Biochemist: A lysine on a helix of our target, chloramphenicol acetyltransferase from Desulfovibrionaceae, offers a nanobody both a charged tip and a greasy stem. How does the starting design meet it?

Target: MKTLDLHDWPRKSLYDYFRTLPSPHFSLTADVDVTALITKAKPRGIAPFSAVLYAVMRAANRIPEFRQRLDGPDVVEFDTVHPAPTVPIDGDRFAFCYFDYADRWPDFDHACARAIETGKQQTELKDDAAHRLDLVFTTCLPWLHFTSMHHPVQGPDDSFPRVAWGKFTEQNGRWTMPVNLQVHHALADGLHAGRFYQYMQETLDGFE

Starting nanobody: EVQLVESGGGLVQAGGSLRLSCVASGITLDDGDGAWYRQPPGNERDWVATIWYDLKIYADSVKGRFTVSRDNAKNTLYLQMNSLEPEDTATYYCWDNDYRIWGQGTLVTVSS

Predicted starting complex, target first:
């Protein structure tokens, strides 16, 4: 983790502007192609949940702006950011869980499976990560091919990236899912959002 | 104790049908990532079908002939196998990807 020197930061003027806004977040939803995942990777036993989450987290870790957080008057940048997905639990509820990002797929998949198992044993909603800034919050909505989404935030200084993905839908042999990305505009622009979708697509297409 | 127990295998004539069942205990299947695999004699274990929520996908060799389904009230995963061919002869295994466990397997023999 390092604290950014804001004095020479090329983004300083944009940062100052967006920090004055009461609702500085922006949200994008776009379809992502999962044909390779469904037709090639899943037959080899790759779990769709773990694979999509890996693609999200690999993309987020490749984008310095998605590793940056507001910390009072400072901006800090983490070397690595970690997944904090929701998992379904009894009674049509969900729990937050989180685990360490691993750059190699087999290690990520193993950690993800253990985190899901542990999370499903929770009986109440806990926020054991209340003091962590190095998380990316994610949600899977497998019942709905949504067209837009808005994530709740704790306030104008909440700088966590938030990602959701939805139902896989097939048309003419092509599989797609909606992916929503919500970020703090003081730290990131549409360019960084575009890179996120590009990097996700590269990872998803690269599953063999 | 967590277990997957397959049943419904046996000897059947080519063109016949079988329904395999996989009953889970110690875990709840719900809408989780469940699958069927098969191991032909002397060969590697091959993927057959997957169910996750309402997503159902199949290996090319069984598409149109096999159907995967789940009954959450019975905590059971099914594989309906129609138009069976001698090449479908294998031990069939149930797999739960969320808990990373295999069943014991059930033998299917398709005679010509």

Structural biologist: That is target Lys42, numbering each chain sequentially. It forms a salt bridge with binder Asp33 in CDR1 and lies against Thr50 and Ile57 in CDR2. Binder Trp52, Tyr53 and Leu55 cover hydrophobic surface, while CDR3 meets charged helical residues. All structures and effects on binding here are computed judgments of a modelled interface, not measurements.

Biochemist: What do Thr50Ser and Leu55Ser do in the binder?

Structural biologist: They are computed to be strongly favorable, and this mutant becomes the baseline. Ser50 only grazes target Lys42, and Ser55 gives up most of leucine's contact with target Phe168 and Trp175. However, binder Trp52 shifts from target Pro48 to Ile38 and Lys42, and framework Tyr37 gains a hydrogen bond to the target's Pro43 backbone. Smaller side chains may let their neighbors settle.

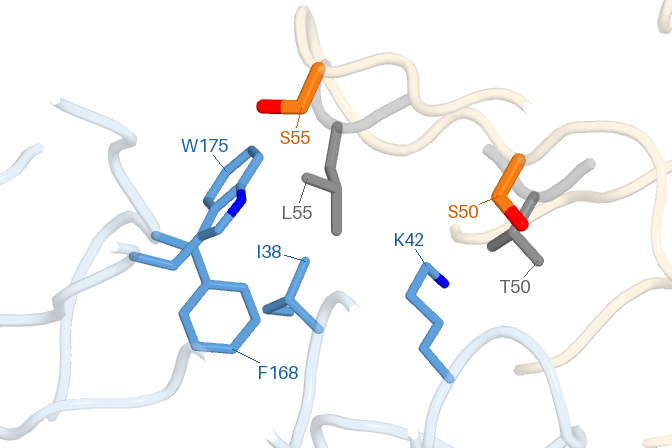
Thr50Ser and Leu55Ser, with old side chains gray, new ones orange, and target Ile38, Lys42, Phe168 and Trp175 blue. The close-ups each come from a single predicted structure, whose polar contacts are dashed; the description keeps to bonds found in a majority of the models.

Biochemist: What about Asp54Trp with Ser55Gly?

Structural biologist: That pair is computed to be strongly unfavorable. Baseline Asp54 pairs with target Lys167, whereas the mutant cannot be placed reliably. A bulky ring beside a flexible glycine might unsettle CDR2.

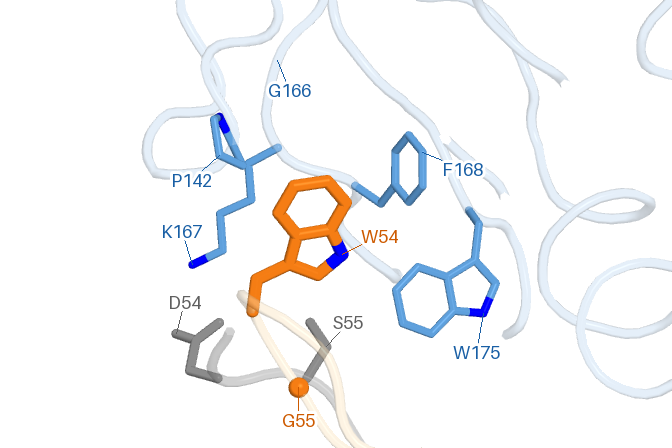
Asp54Trp and Ser55Gly near target Lys167, Phe168 and Trp175.

Biochemist: And Asn97Phe with Arg100Met, in CDR3?

Structural biologist: The computed effect is very unfavorable. Asn97 normally rests on target Ala47, while Arg100 bridges to target Asp109 and touches Ala113. Methionine cannot supply that charge, a possible cause, though the new contacts are uncertain.

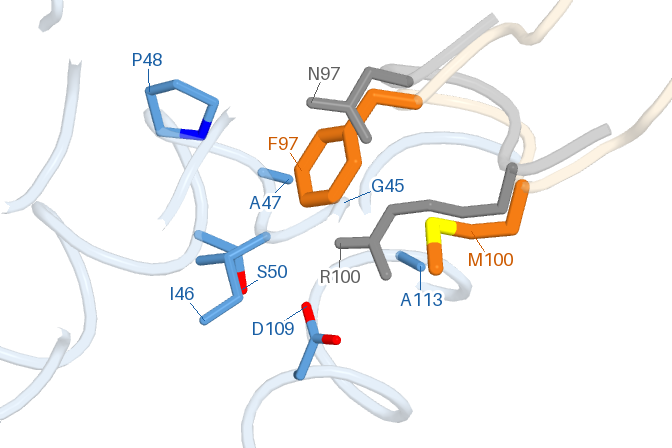
Asn97Phe and Arg100Met overlaid on the baseline pose, by target Ala47, Asp109 and Ala113.

Biochemist: How do Ser50Asp and Tyr53Phe fare?

Structural biologist: They are computed to be markedly unfavorable, with no dependable pose. Tyr53, which lies on target Pro142 and Trp143, loses its hydroxyl, and position 50 gains a charge that could be costly to bury. Either might be responsible.

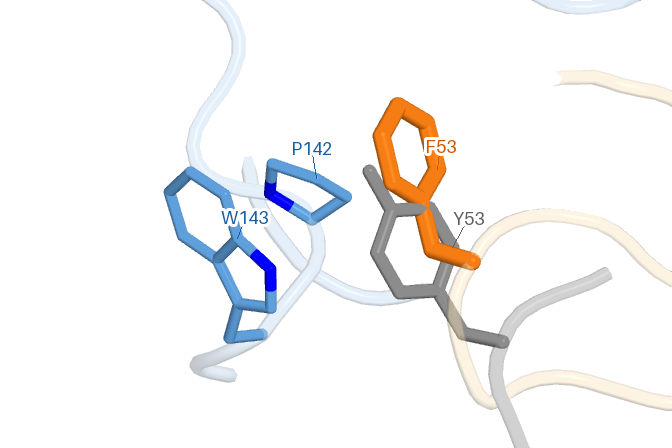
Tyr53Phe beside target Pro142 and Trp143.

Biochemist: Suppose we take Asp98Trp and Arg100Phe?

Structural biologist: That mutant is computed to be highly unfavorable. Asp98 only brushes target Lys120 in this baseline, so the clearer loss is arginine's salt bridge to target Asp109. Where the new rings sit is unresolved.

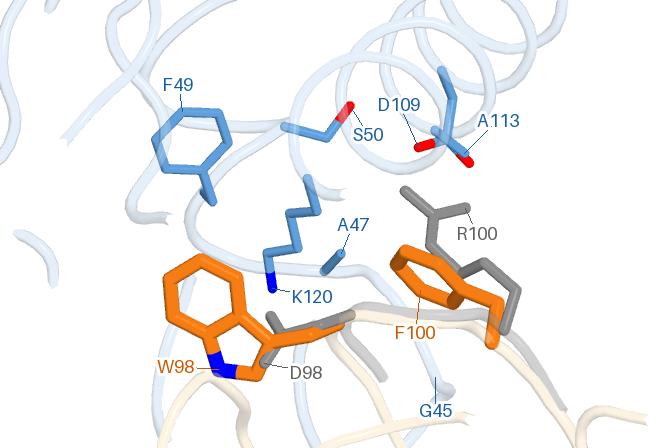
Asp98Trp and Arg100Phe overlaid on the baseline pose, near target Asp109, Ala113 and Lys120.

Biochemist: What of Trp52Phe with Tyr53Leu?

Structural biologist: Together they are computed to be strongly unfavorable. Baseline Trp52 spans target Ile38, Lys42, Phe168 and Trp175, with Tyr53 alongside. Shrinking both may leave too little hydrophobic cover, although no trustworthy pose shows this.

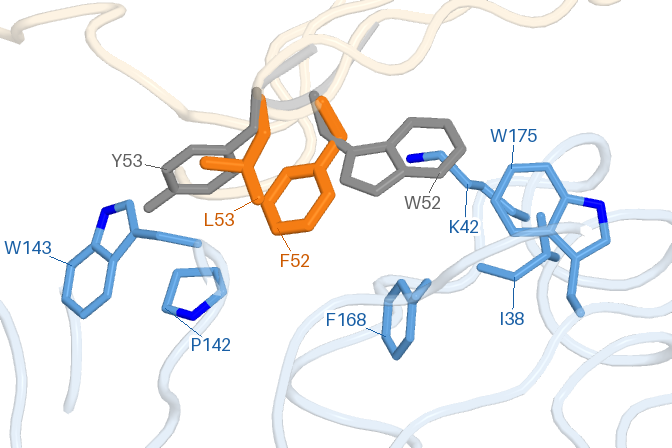
Trp52Phe and Tyr53Leu overlaid on the baseline pose, with target Pro142, Trp143, Phe168 and Trp175.

Biochemist: And Asp54Leu with Arg100Tyr?

Structural biologist: This is computed to be very unfavorable, and the binder's placement becomes uncertain. The substitutions remove the charged partners of target Lys167 and Asp109 at once, so their costs cannot be separated.

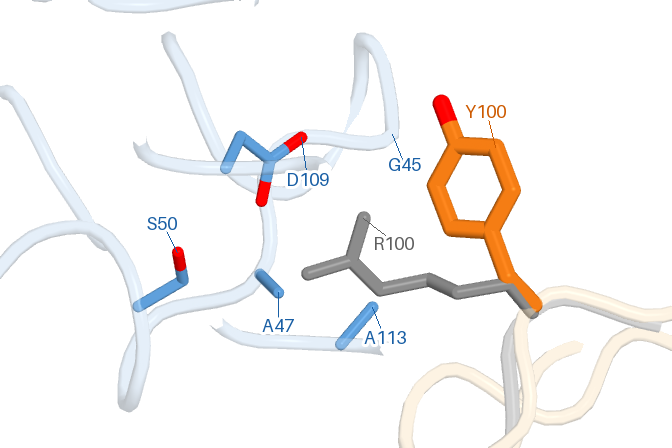
Arg100Tyr overlaid on the baseline pose, near target Asp109 and Ala113.

Biochemist: What happens with Asn97Tyr and Tyr99Phe?

Structural biologist: They are computed to be favorable, and both join the baseline. Where asparagine touches target Ala47, Tyr97 lies along Lys42, Gly45, Ile46 and Ala47 and hydrogen-bonds to the Lys42 backbone. A ring with a polar tip seems suited to this helix end and loop. Phe99 moves from target Lys120 to Glu117. Binder Tyr37 adds hydrogen bonds to the target backbone at Lys42 and Gly45, while binder Trp52 leaves Ile38 and Lys42.

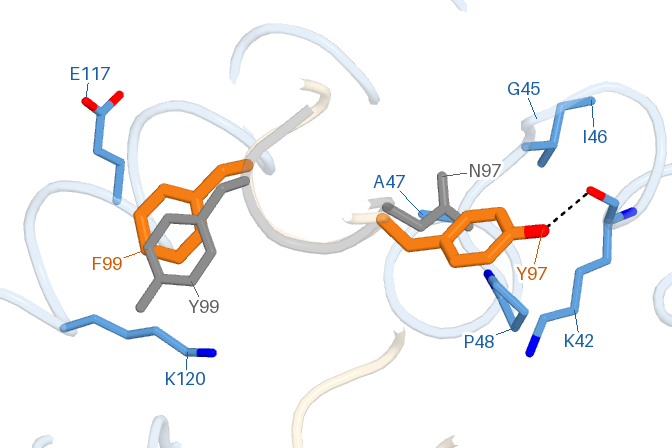
Asn97Tyr and Tyr99Phe with target Lys42, Gly45 to Pro48, Glu117 and Lys120.

Biochemist: How about Tyr53His with Tyr97Glu?

Structural biologist: Their computed effect is sharply unfavorable, leaving no credible pose. The baseline tyrosines cover separate target loops, around Pro142 and Gly45. Smaller, more polar replacements probably cover them poorly.

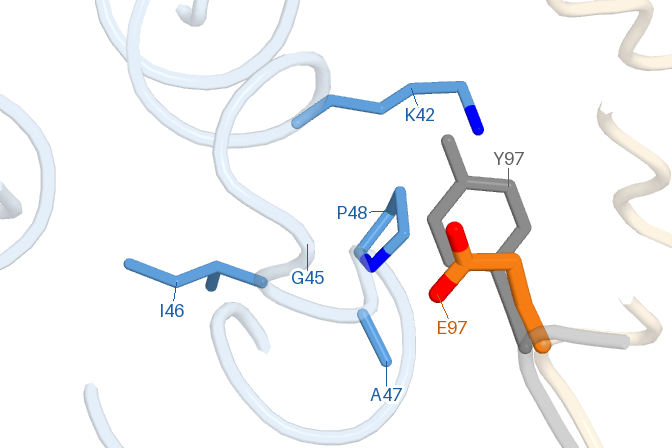
Tyr97Glu beside target Lys42 and Gly45 to Pro48.

Biochemist: And Trp52Phe with Tyr97Phe?

Structural biologist: That combination is computed to be strongly unfavorable. Phe97 keeps the packing but loses the hydrogen bond to target Lys42. Phe52 retains target Pro142 but loses Cys140 and Phe168, and binder Tyr37 no longer bonds to target Gly45. The missing hydroxyl may matter, though it is not isolated here.

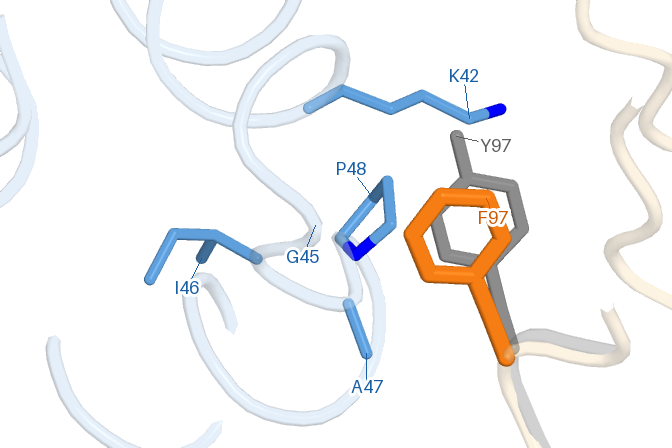
Tyr97Phe against target Lys42 and Gly45 to Pro48.

Biochemist: What do Gly34Met and Asp98Thr give?

Structural biologist: The mutant is computed to be favorable and becomes the baseline. Thr98 packs against target Lys120 in place of aspartate's salt bridge. Position 34, in CDR1, makes no consistent target contact before or after, so the contacts don't explain the gain.

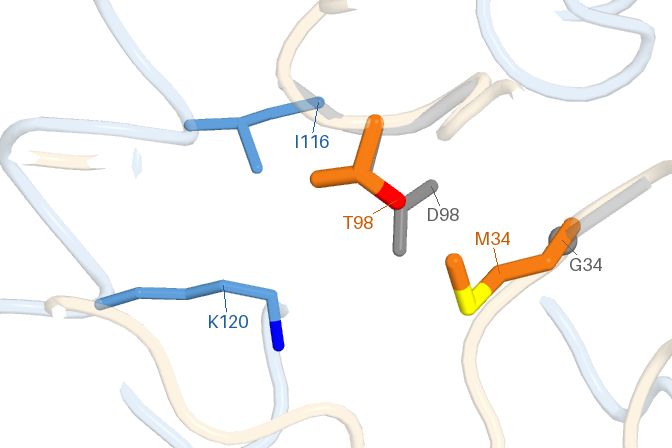
Gly34Met and Asp98Thr, with target Ile116 and Lys120.

Biochemist: What about Asp33Ser with Arg100Gly?

Structural biologist: They are computed to be heavily unfavorable. Neither replacement can keep the old salt bridges, to target Lys42 and Asp109 respectively, and the pose becomes doubtful. Those charge pairs may help orient the nanobody.

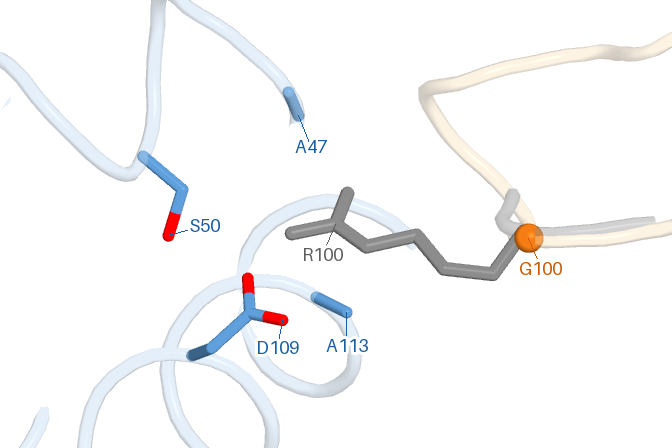
Arg100Gly overlaid on the baseline pose, by target Asp109 and Ala113.

Biochemist: And Tyr97Glu with Phe99Tyr?

Structural biologist: The result is computed to be strongly unfavorable. Glu97 keeps only target Ala47 from tyrosine's broad footprint, and binder Tyr37 loses its bonds to the target backbone at Lys42 and Pro43. Tyr99 keeps target Glu117 but leaves Lys120, which now pairs with binder Asp30. The lost fit along the loop seems the likeliest cause.

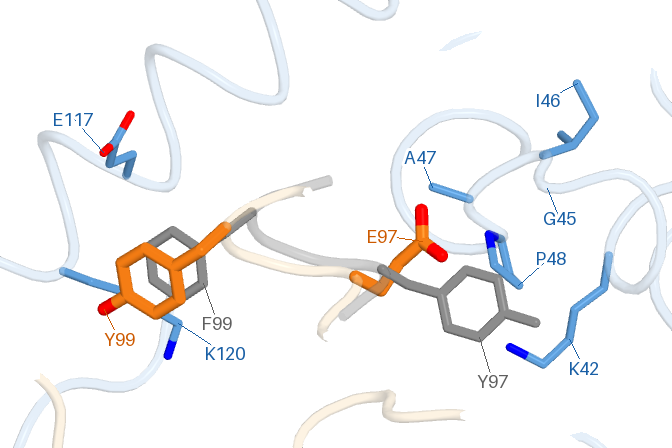
Tyr97Glu and Phe99Tyr near target Lys42, Ala47, Glu117 and Lys120.

Biochemist: How does Tyr53Trp with Arg100Tyr come out?

Structural biologist: It is computed to be very unfavorable, with no reliable placement. Tryptophan may fit target Pro142 and Trp143 less well than Tyr53 does, and Tyr100 lacks the charge to pair with target Asp109.

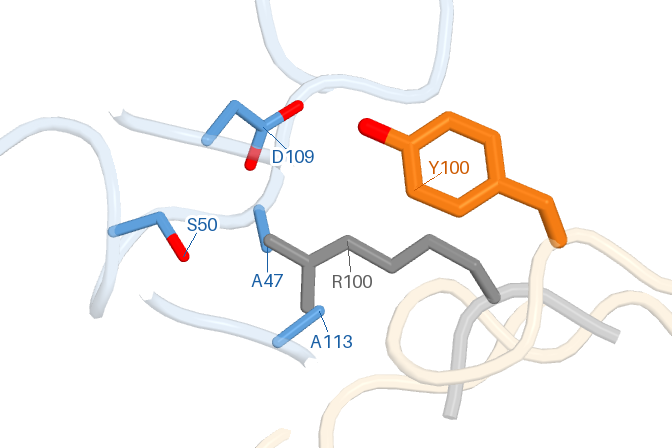
Arg100Tyr beside target Asp109 and Ala113.

Biochemist: What of Trp52Phe with Asp54Glu?

Structural biologist: That is computed to be roughly neutral, so the baseline stays. Phe52 loses target Cys140 and Phe168, and Glu54 drops the salt bridge to target Lys167. Those contacts appear dispensable here, which suggests that Tyr53Leu and Tyr97Phe contribute to the earlier losses involving Trp52Phe.

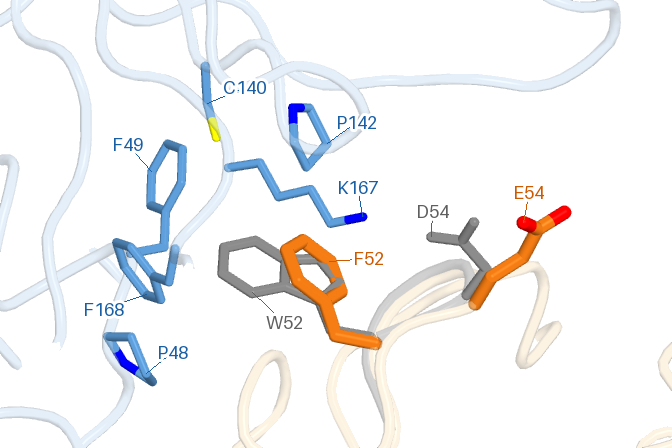
Trp52Phe and Asp54Glu with target Cys140, Pro142, Lys167 and Phe168.

Biochemist: And Ser55Arg with Phe99Trp?

Structural biologist: The computed effect is about neutral, and neither is kept. Serine only skims target Lys167; arginine brings a like charge near it but hydrogen-bonds to the target's Phe168 backbone, effects that may cancel. Trp99 keeps phenylalanine's partners, while binder Trp52 trades target Cys140 and Pro142 for Lys42 and Trp175.

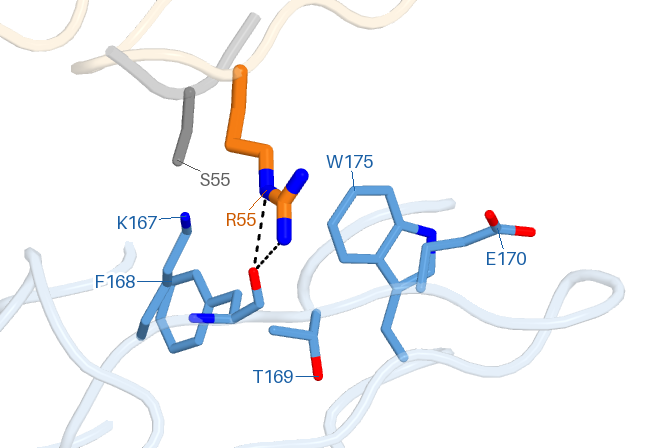
Ser55Arg near target Lys167, Phe168 and Trp175.

Biochemist: What do Asp33Glu and Tyr53Lys do?

Structural biologist: They are computed to be markedly unfavorable, and the new contacts are unclear. Glu33 keeps its charge but may be too long to pair well with target Lys42, while Lys53 replaces the ring on target Pro142 and Trp143 with a charged chain.

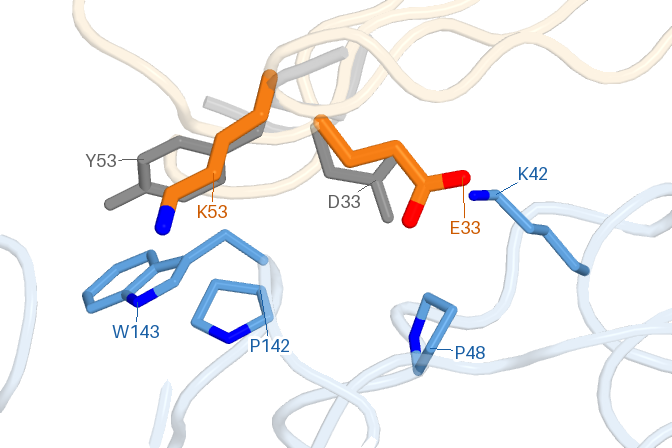
Asp33Glu and Tyr53Lys overlaid on the baseline pose, by target Lys42, Pro142 and Trp143.

Biochemist: Which design is best overall?

Structural biologist: The one carrying Gly34Met, Thr50Ser, Leu55Ser, Asn97Tyr, Asp98Thr and Tyr99Phe. It is computed to be far more favorable than the start, with a confidently predicted interface.

Its sequence: EVQLVESGGGLVQAGGSLRLSCVASGITLDDGDMAWYRQPPGNERDWVASIWYDSKIYADSVKGRFTVSRDNAKNTLYLQMNSLEPEDTATYYCWDYTFRIWGQGTLVTVSS

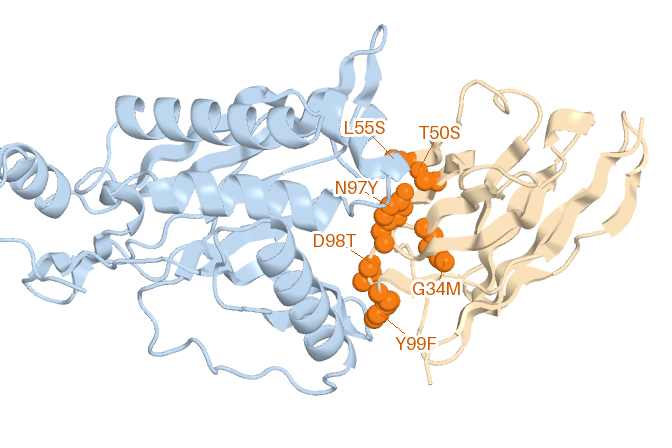
The final complex, with the target pale blue, the binder pale orange and substituted side chains as orange spheres.

Biochemist: So what does this target want from a binder?

Structural biologist: The predictions favor tyrosines at binder positions 37 and 97, combining packing with backbone hydrogen bonds along the target stretch from Lys42 to Pro48, where framework Trp47 also touches Pro43. They favor keeping binder Tyr53 on target Pro142 and Trp143, Arg100 opposite target Asp109, and Asp33 opposite target Lys42. Serines at binder positions 50 and 55 are favored as a pair, as are Met34 and Thr98. There seems to be some latitude at position 54 and in the choice of aromatic ring at 52 and 99.

They argue against glutamate or phenylalanine at binder position 97, and against replacing Tyr53 or Arg100. Every mutant carries two substitutions, though, so each single-position preference remains an inference.